# Mutating a nanobody against a bacterial CGGC domain

The surface covered by this nanobody, on a bacterial CGGC domain-containing protein, centers on a helix bearing histidines and charged side chains. It extends to neighboring loops and a lysine-rich stretch near the end of the chain. Every structure and binding outcome described here comes from computation, and none has been measured.

Target sequence: MKIAILVNESTMDRCTGKGCFNAFYQQIDAFKSYSPEVELLGFTHVGGDLEHKIEKMINNGVDVVHLSSCLRAKYPEYQHLAHRLAEHFKVVGYTHGSEKGKSRDSISLDKKQRKVI

Starting nanobody sequence: DVQLVESGGGLVQPGGSLRLSCAYSGSTSNIYRMDWYRQAPGKERELVAGILKGLSKYADSTNYADSVKGRFTISRDSAKNTVYLQMNSLKPEDTAVYYCNADSYSGDREYSYWGQGTQVTVSS

Backbone model:
Amino acid sequence: MKIAILVNESTMDRCTGKGCFNAFYQQIDAFKSYSPEVELLGFTHVGGDLEHKIEKMINNGVDVVHLSSCLRAKYPEYQHLAHRLAEHFKVVGYTHGSEKGKSRDSISLDKKQRKVI
Amino acid sequence: DVQLVESGGGLVQPGGSLRLSCAYSGSTSNIYRMDWYRQAPGKERELVAGILKGLSKYADSTNYADSVKGRFTISRDSAKNTVYLQMNSLKPEDTAVYYCNADSYSGDREYSYWGQGTQVTVSS
């Protein structure tokens, strides 16, 4: 299982990502169901050239993209971002803390499939 | 709810061109993907071209079936709430009913909407 974490750009001004890394390494919160062999292939923010980052995550074989709890809390396009990523990945809409956020619940999306008519 | 109306189909000779239009209306702000599908008699409905709405002011992303690459172009005019399919160098095998499809979201729910279809016939 290969995963990546996307974080909010503005949060990176003062944050080292410790909450996300602690949750990942301890396999708690959003990471509790992974086997010990889970690979973290990326940790980046949603700014800059996002479409290029998506391409790199595809090429690196990422299976699941986690949207950090700070993205859920602060990013206005959180739902649009999740649905864009679900074109290529399973999306888990939080990292550390509760699945139920203070302002909104975590989004959870399977990788989108070909439509059947 | 989202309503989709296709137009621009018709009869055209091989090598000809048509432009299909899909006007969308209703609750359209959460549409993030619009596609053209086609279905020939006795065949499965197949994806022809798709357009994903760009995030953070990036350009939209487009994709095409191999059979139409270089001949068909999908585009979106958000001011007119319309998606287009420009079809050039048409072949008899392009004959089908063409359907517009839109995906929208509400939270982690996804909704898919279909138009009634427009007939394209390529014949001499």

Residues are numbered sequentially along each chain, without an antibody numbering scheme. Mutations are always in the binder, and its partners are marked as target residues. At the start, the binding loops CDR1 and CDR2 meet the helix, CDR3 spans the helix and the stretch beyond it, and the framework meets the target's tail. Each design is made from the running best and compared with it.

1. Ser56 to Thr in CDR2 is paired with Glu110 to Thr in CDR3. Ser56 hydrogen-bonds to target Glu77 through both backbone and side chain, while Glu110 packs against target Lys112 in a salt bridge. By the model, this design is more likely to bind, and it becomes the running best. Thr56 keeps the bonds to Glu77, and Thr110 hydrogen-bonds to Lys112. Threonine retains serine's hydroxyl and may steady the loop with its branched side chain, although either mutation could account for the gain.

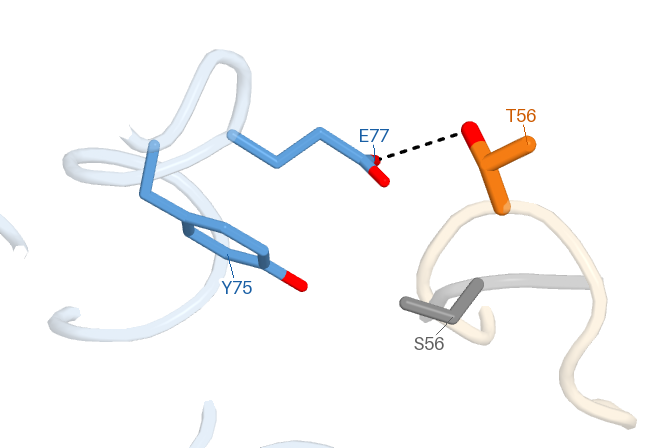
Ser56 to Thr beside target Tyr75 and Glu77, with the old side chain gray, the new one orange and target residues blue. In every panel, a dashed line is a polar contact in that particular model; a bond that most other predictions lack is treated as absent in the text.

2. The mutations are Tyr32 to Trp in CDR1 and Asp108 to Glu in CDR3. Tyr32 lies against target His83 and Lys112 and hydrogen-bonds to the lysine. Asp108 touches target Ile107 and bonds to the backbone of target Ser108. The predicted likelihood of binding rises, so both mutations are carried forward. Trp32 keeps the packing but now bonds to target Glu87. Glu108 keeps the backbone bond and packs along target Ile107, Ser108 and Leu109. The larger ring and longer acid probably cover the surface more fully, outweighing losses such as the Asp35 salt bridge to target Lys115.

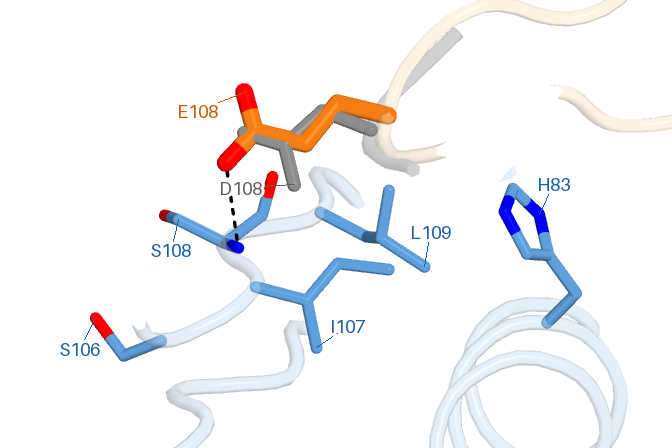
Asp108 to Glu, with target His83, Ile107, Ser108 and Leu109.

3. This design combines Trp32 to Ala, Arg33 to Gln and Glu108 to Leu. Trp32 and Glu108 make the contacts just described, and Arg33 forms a salt bridge with target Glu87. The model finds it far less likely to bind and cannot place it with confidence. Alanine has no ring, glutamine no charge and leucine no side-chain hydrogen-bonding group, so the combined loss is a plausible cause.

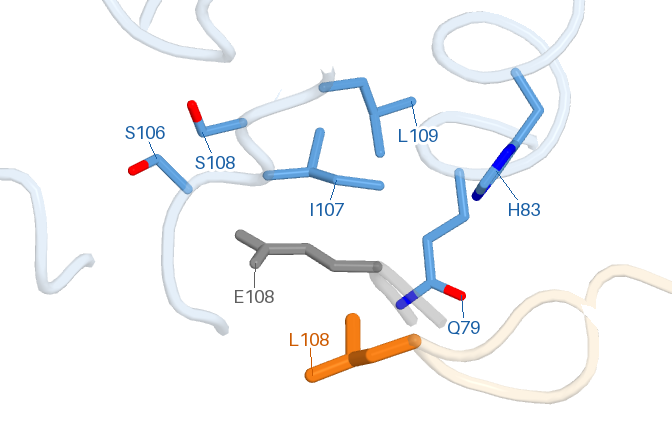
Glu108 to Leu, laid onto the earlier pose near target Ile107, Ser108 and Leu109.

4. Thr56 to Ala comes with Ser112 to Trp in CDR3. Thr56 bonds to target Glu77, whereas Ser112 only grazes target Lys115. Binding becomes much less likely in the model. Trp112 packs on Lys115, but Ala56 keeps only the backbone bond to Glu77, and Gly107 loses its bond to target Gln79. The missing hydroxyl may be costly, or the bulky tryptophan may displace CDR3.

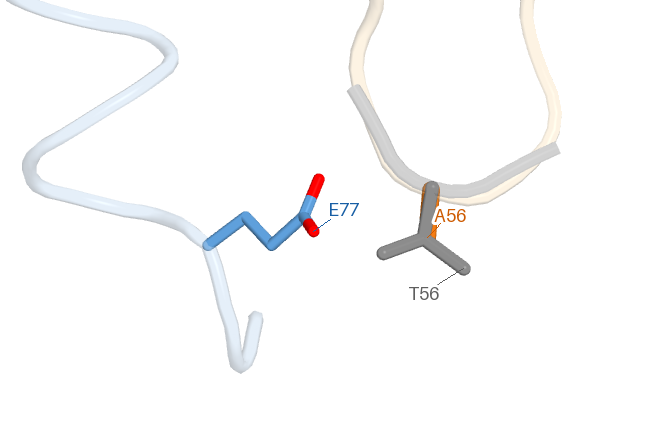
Thr56 to Ala beside target Glu77.

5. Ser29 to Asp and Met34 to Leu in CDR1 accompany Tyr58 to Leu in CDR2. Ser29 and Met34 have no lasting target contact, and Tyr58 now just brushes target Val46, Gly47 and Gly48. The model rates this design more likely to bind, making it the running best. Leu58 packs against target Leu50 and Glu51, while Asp29 and Leu34 remain out of contact. Elsewhere, Lys57 gains a salt bridge to target Glu9, and Trp32 and Tyr105 gain contacts with target His80. A compact hydrophobic side chain may seat CDR2 better, though indirect effects of the CDR1 mutations cannot be excluded.

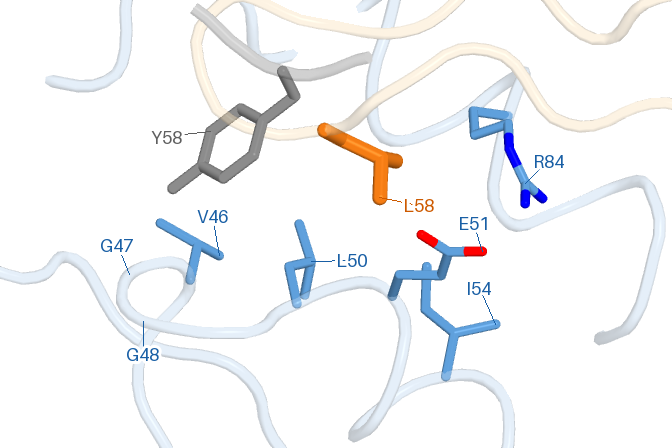
Tyr58 to Leu among target Val46, Gly47, Gly48, Leu50 and Glu51.

6. Leu52 to Ile in CDR2 is combined with Glu108 to Tyr. Leu52 rests on target Arg84 and Glu87, and Glu108 follows target residues 107 to 109. The result is far less likely to bind, by the model. Ile52 keeps the same partners, but Tyr108 shifts toward target Asp105, bonding to its backbone and leaving target Ser108 and Leu109. The Lys57 salt bridge also disappears. The ring probably fits this loop less well than the flexible acid, though isoleucine's different shape may contribute.

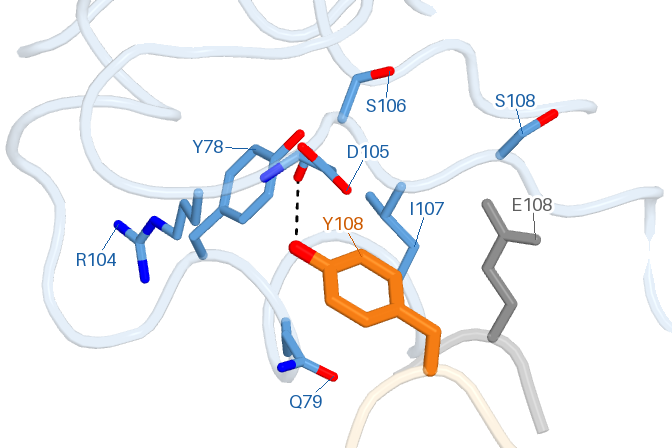
Glu108 to Tyr, with target Asp105, Ser106, Ile107 and Ser108.

7. The next pair is Leu55 to Lys in CDR2 and Tyr105 to Val in CDR3. Leu55 packs on target Glu77, His80 and Leu81. Tyr105 lies across target Gln79, His80 and His83 and bonds to the backbone of His80. Predicted binding is much less likely, and no reliable pose emerges. Lysine brings charge to a partly hydrophobic patch, and valine lacks tyrosine's reach and hydroxyl, so either could loosen the hold around His80.

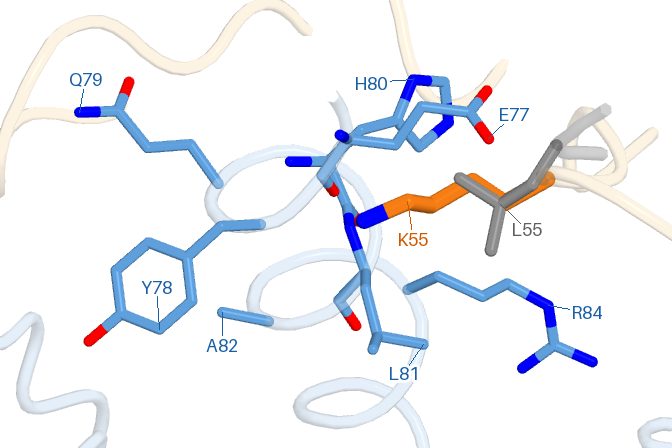
Leu55 to Lys, overlaid on the earlier pose near target Glu77, His80 and Leu81.

8. Arg33 to Phe, Asp35 to Ile and Thr110 to Val all replace polar side chains with hydrophobic ones. Arg33 pairs with target Glu87. Asp35 lightly touches target Lys115, as Thr110 does target His83 and Lys112. The modelled chance of binding falls steeply. Phe33 packs on target Glu87 and Lys112 but cannot form a salt bridge, and Ile35 and Val110 make only glancing contact. Framework Tyr37 and Arg45 leave target Ile117, and Asn101 loses its bond to Lys115. This charged region appears to need polar partners.

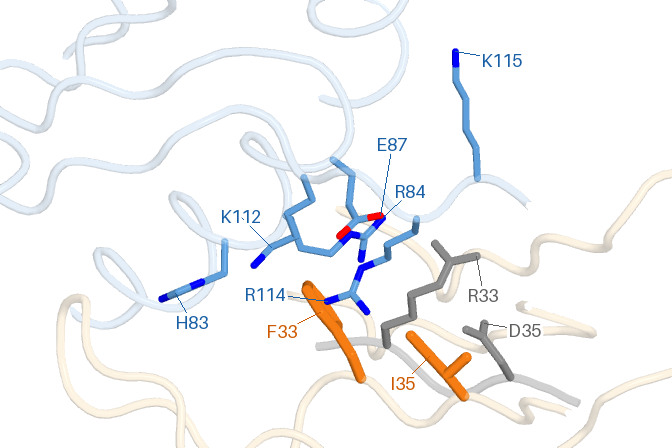
Arg33 to Phe and Asp35 to Ile, with target Glu87, Lys112, Arg114 and Lys115.

9. Ala59 to Leu in CDR2 joins Gly107 to Asn in CDR3. Ala59 has no regular partner, while the backbone of Gly107 bonds to target His83. The model judges the design less likely to bind. Leu59 gains a backbone bond to target Arg84, but Asn107 makes no steady contact and Trp32 leaves target His80. Glycine may let the loop approach the helix in a way that larger residues make less favorable.

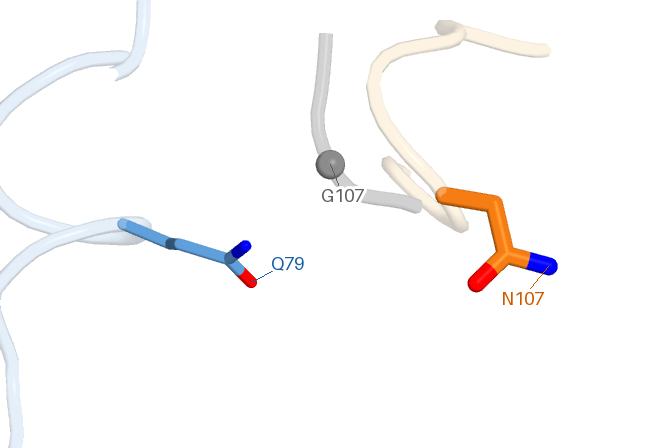
Gly107 to Asn near target Gln79.

10. Here the mutations are Leu55 to Arg, Tyr105 to Gln and Glu108 to Tyr. Leu55 and Tyr105 both pack on target His80, and Glu108 bonds to the backbone of target Ser108. This design is far less likely to bind in the model, which gives it no dependable placement. Disturbing the helix contacts and the loop contact together probably leaves too little to orient the nanobody.

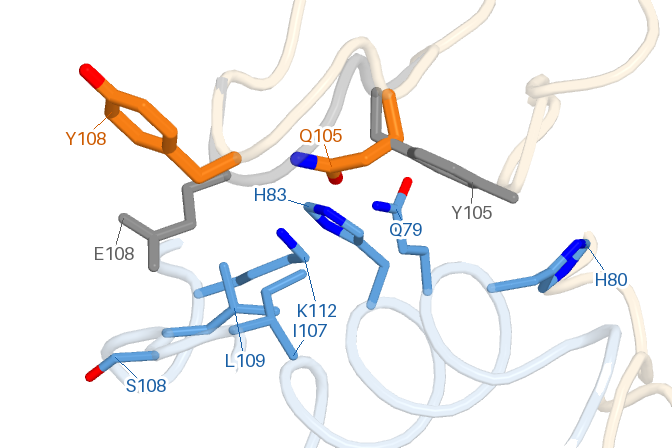
Glu108 to Tyr and Tyr105 to Gln, set on the earlier pose with target Gln79, His80, His83 and Ser108.

11. Leu55 to Tyr is tested with Glu108 to Trp and Arg109 to Thr. Leu55 covers target Glu77, His80 and Leu81, Glu108 lines target residues 107 to 109, and Arg109 skims target His83. A large drop in the predicted likelihood of binding follows. Tyr55 keeps leucine's partners and bonds to target Tyr75, but neighboring Thr56 loses its bonds to Glu77. Trp108 packs on target Gln79, Asp105 and Ile107 without the bond to target Ser108, and Thr109 has no steady contact. The larger rings seem to gain packing at the expense of well-placed hydrogen bonds.

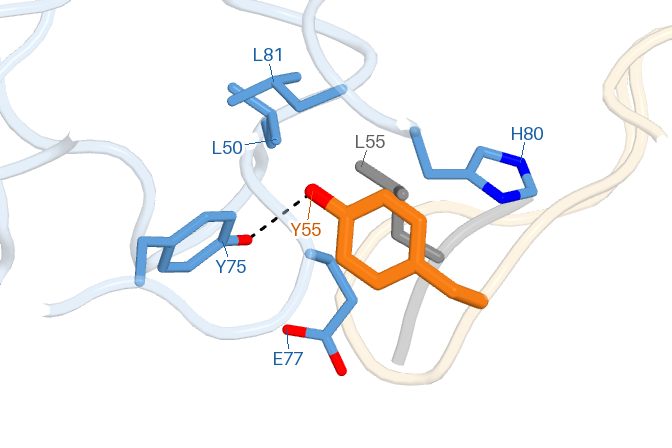
Leu55 to Tyr among target Tyr75, Glu77, His80 and Leu81.

12. Leu52 to Val, Leu55 to Asn and Lys57 to Thr all fall in CDR2. The leucines pack along the target helix, and Lys57 pairs with target Glu9. By the model, binding is less likely. Val52 still touches target Arg84 and Glu87, and both Asn55 and Thr57 bond to target Tyr75. However, position 55 loses target His80 and Leu81, and the salt bridge is gone. The new hydrogen bonds apparently do not repay these losses.

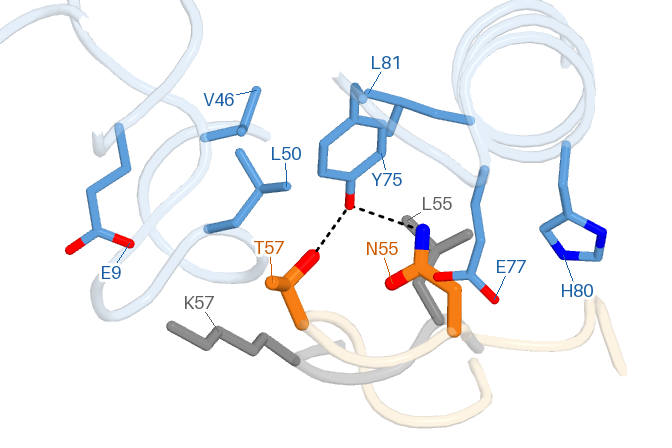
Leu55 to Asn and Lys57 to Thr, with target Glu9, Tyr75, Glu77, His80 and Leu81.

13. Ile31 to Pro in CDR1 is combined with Leu52 to Phe and Leu55 to Asp. Ile31 grazes target His80, Leu52 rests on target Arg84 and Glu87, and Leu55 reaches target Glu77, His80 and Leu81. The model considers binding much less likely and settles on no trustworthy arrangement. Aspartate could be repelled by Glu77, phenylalanine could crowd the helix, and proline could distort CDR1, but their effects cannot be separated.

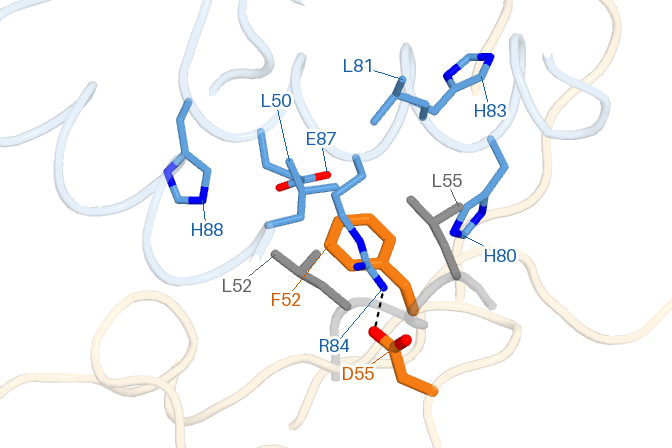
Leu52 to Phe and Leu55 to Asp, superimposed on the earlier pose near target His80, Leu81, Arg84 and Glu87.

14. Gly107 to His and Thr110 to Lys both alter CDR3. Gly107 bonds through its backbone to target His83, and Thr110 sits at the edge of target His83 and Lys112. Binding is predicted to be far less likely. His107 keeps the backbone bond, bonds to target Gln79 and packs on target Ile107, while Lys110 has no stable partner. These contacts do not explain the drop. Loop strain from replacing glycine, or repulsion between Lys110 and target Lys112, might.

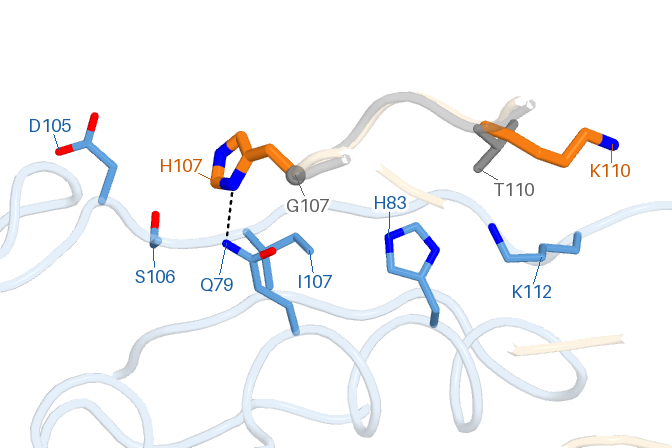
Gly107 to His and Thr110 to Lys, with target Gln79, His83, Ile107 and Lys112.

15. Trp32 to Tyr and Glu108 to Asp restore the starting residues at these positions. Trp32 packs on target His80, His83 and Lys112 and bonds to target Glu87, while Glu108 spans target residues 107 to 109. The design is less likely to bind, according to the model. Tyr32 bonds to Lys112 but misses His80 and Glu87. Asp108 keeps the backbone bond to target Ser108 yet packs only on target Ile107. This mirrors design 2 and supports the larger pair, without showing which member matters more.

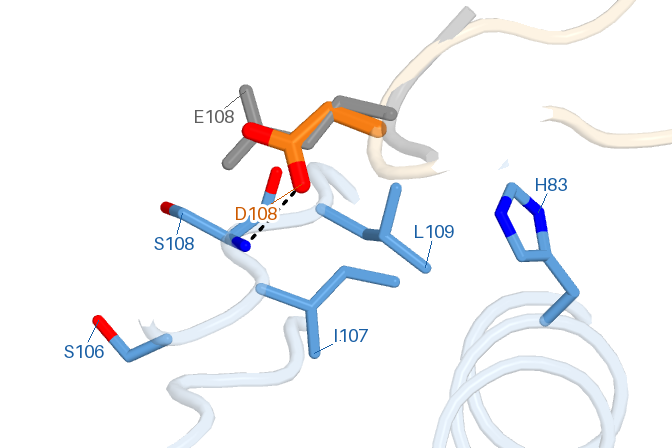
Glu108 to Asp beside target Ile107, Ser108 and Leu109.

16. Leu55 to Lys is paired with Tyr105 to Gln. The original side chains both meet target His80, with Leu55 also on target Leu81 and Tyr105 on target Gln79 and His83. The computed likelihood of binding drops sharply, and the pose is uncertain. Glutamine offers hydrogen bonds where the valine of design 7 does not, so polarity alone seems unable to replace the ring, at least alongside Lys55.

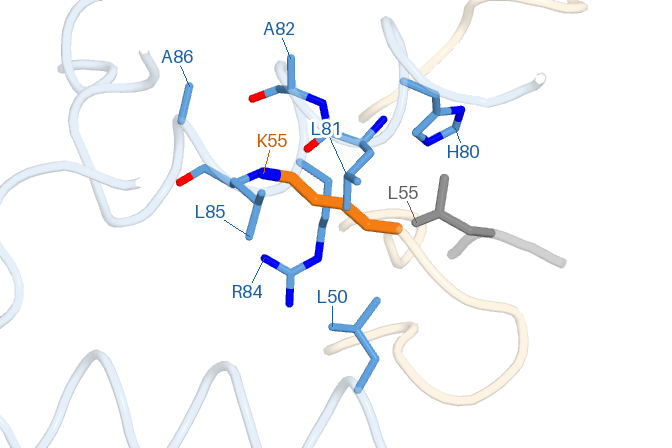
Leu55 to Lys, placed on the earlier pose with target Leu50, His80, Leu81 and Arg84.

17. Asp103 to Glu accompanies Tyr105 to Arg in CDR3. Asp103 forms a salt bridge with target Lys115, and Tyr105 covers target Gln79, His80 and His83. The model makes this design much less likely to bind and yields no convincing complex. Since Leu55 is intact and position 103 remains acidic, suspicion falls on the loss of tyrosine, although the longer acid may also misalign the salt bridge.

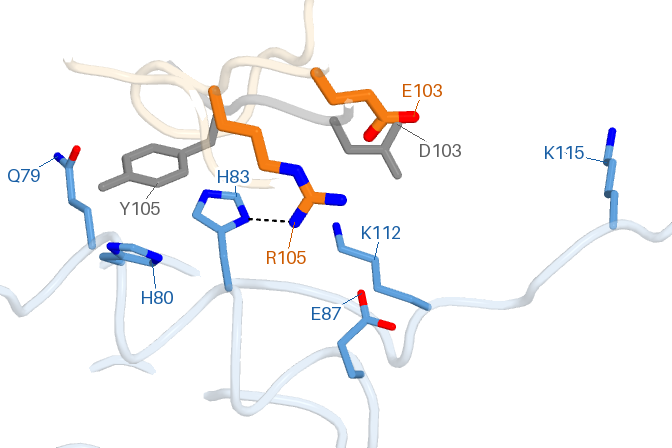
Tyr105 to Arg and Asp103 to Glu, laid over the earlier pose near target Gln79, His80, His83 and Lys115.

The best overall is design 5, which the model finds far more likely to bind than the starting nanobody, with a confidently predicted interface. It carries Ser29 to Asp, Tyr32 to Trp, Met34 to Leu, Ser56 to Thr, Tyr58 to Leu, Asp108 to Glu and Glu110 to Thr.

Final nanobody sequence: DVQLVESGGGLVQPGGSLRLSCAYSGSTDNIWRLDWYRQAPGKERELVAGILKGLTKLADSTNYADSVKGRFTISRDSAKNTVYLQMNSLKPEDTAVYYCNADSYSGERTYSYWGQGTQVTVSS

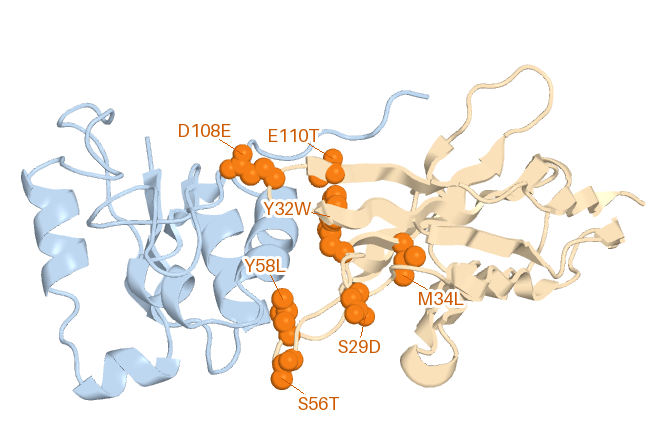
The final complex, with the target pale blue, the binder pale orange and side chains that differ from the start as orange spheres.

Because the mutations come in groups, the preferences at single positions are inferences. The predictions favor a binder that surrounds target His80 and His83 with the aromatic rings of Trp32 and Tyr105. They favor leucine at binder positions 52 and 55 along the same helix, and at 58 against target Leu50. Around this core they favor matched polar partners: Arg33 for target Glu87, Lys57 for target Glu9, Asp103 and Asn101 for target Lys115, a hydroxyl at 56 for target Glu77, and Glu108 for the backbone of target Ser108. Gly107 stays close to the helix, while framework Tyr37, Arg45 and Trp114 cover target Ile117.

The predictions disfavor designs that put charge at binder position 55, remove the ring at 105, enlarge Gly107, place an aromatic residue at 108, or make positions 33 and 35 hydrophobic. Added contacts alone are a poor guide, and the favored designs improve packing while keeping the polar bonds to target Glu77, Glu87 and Ser108.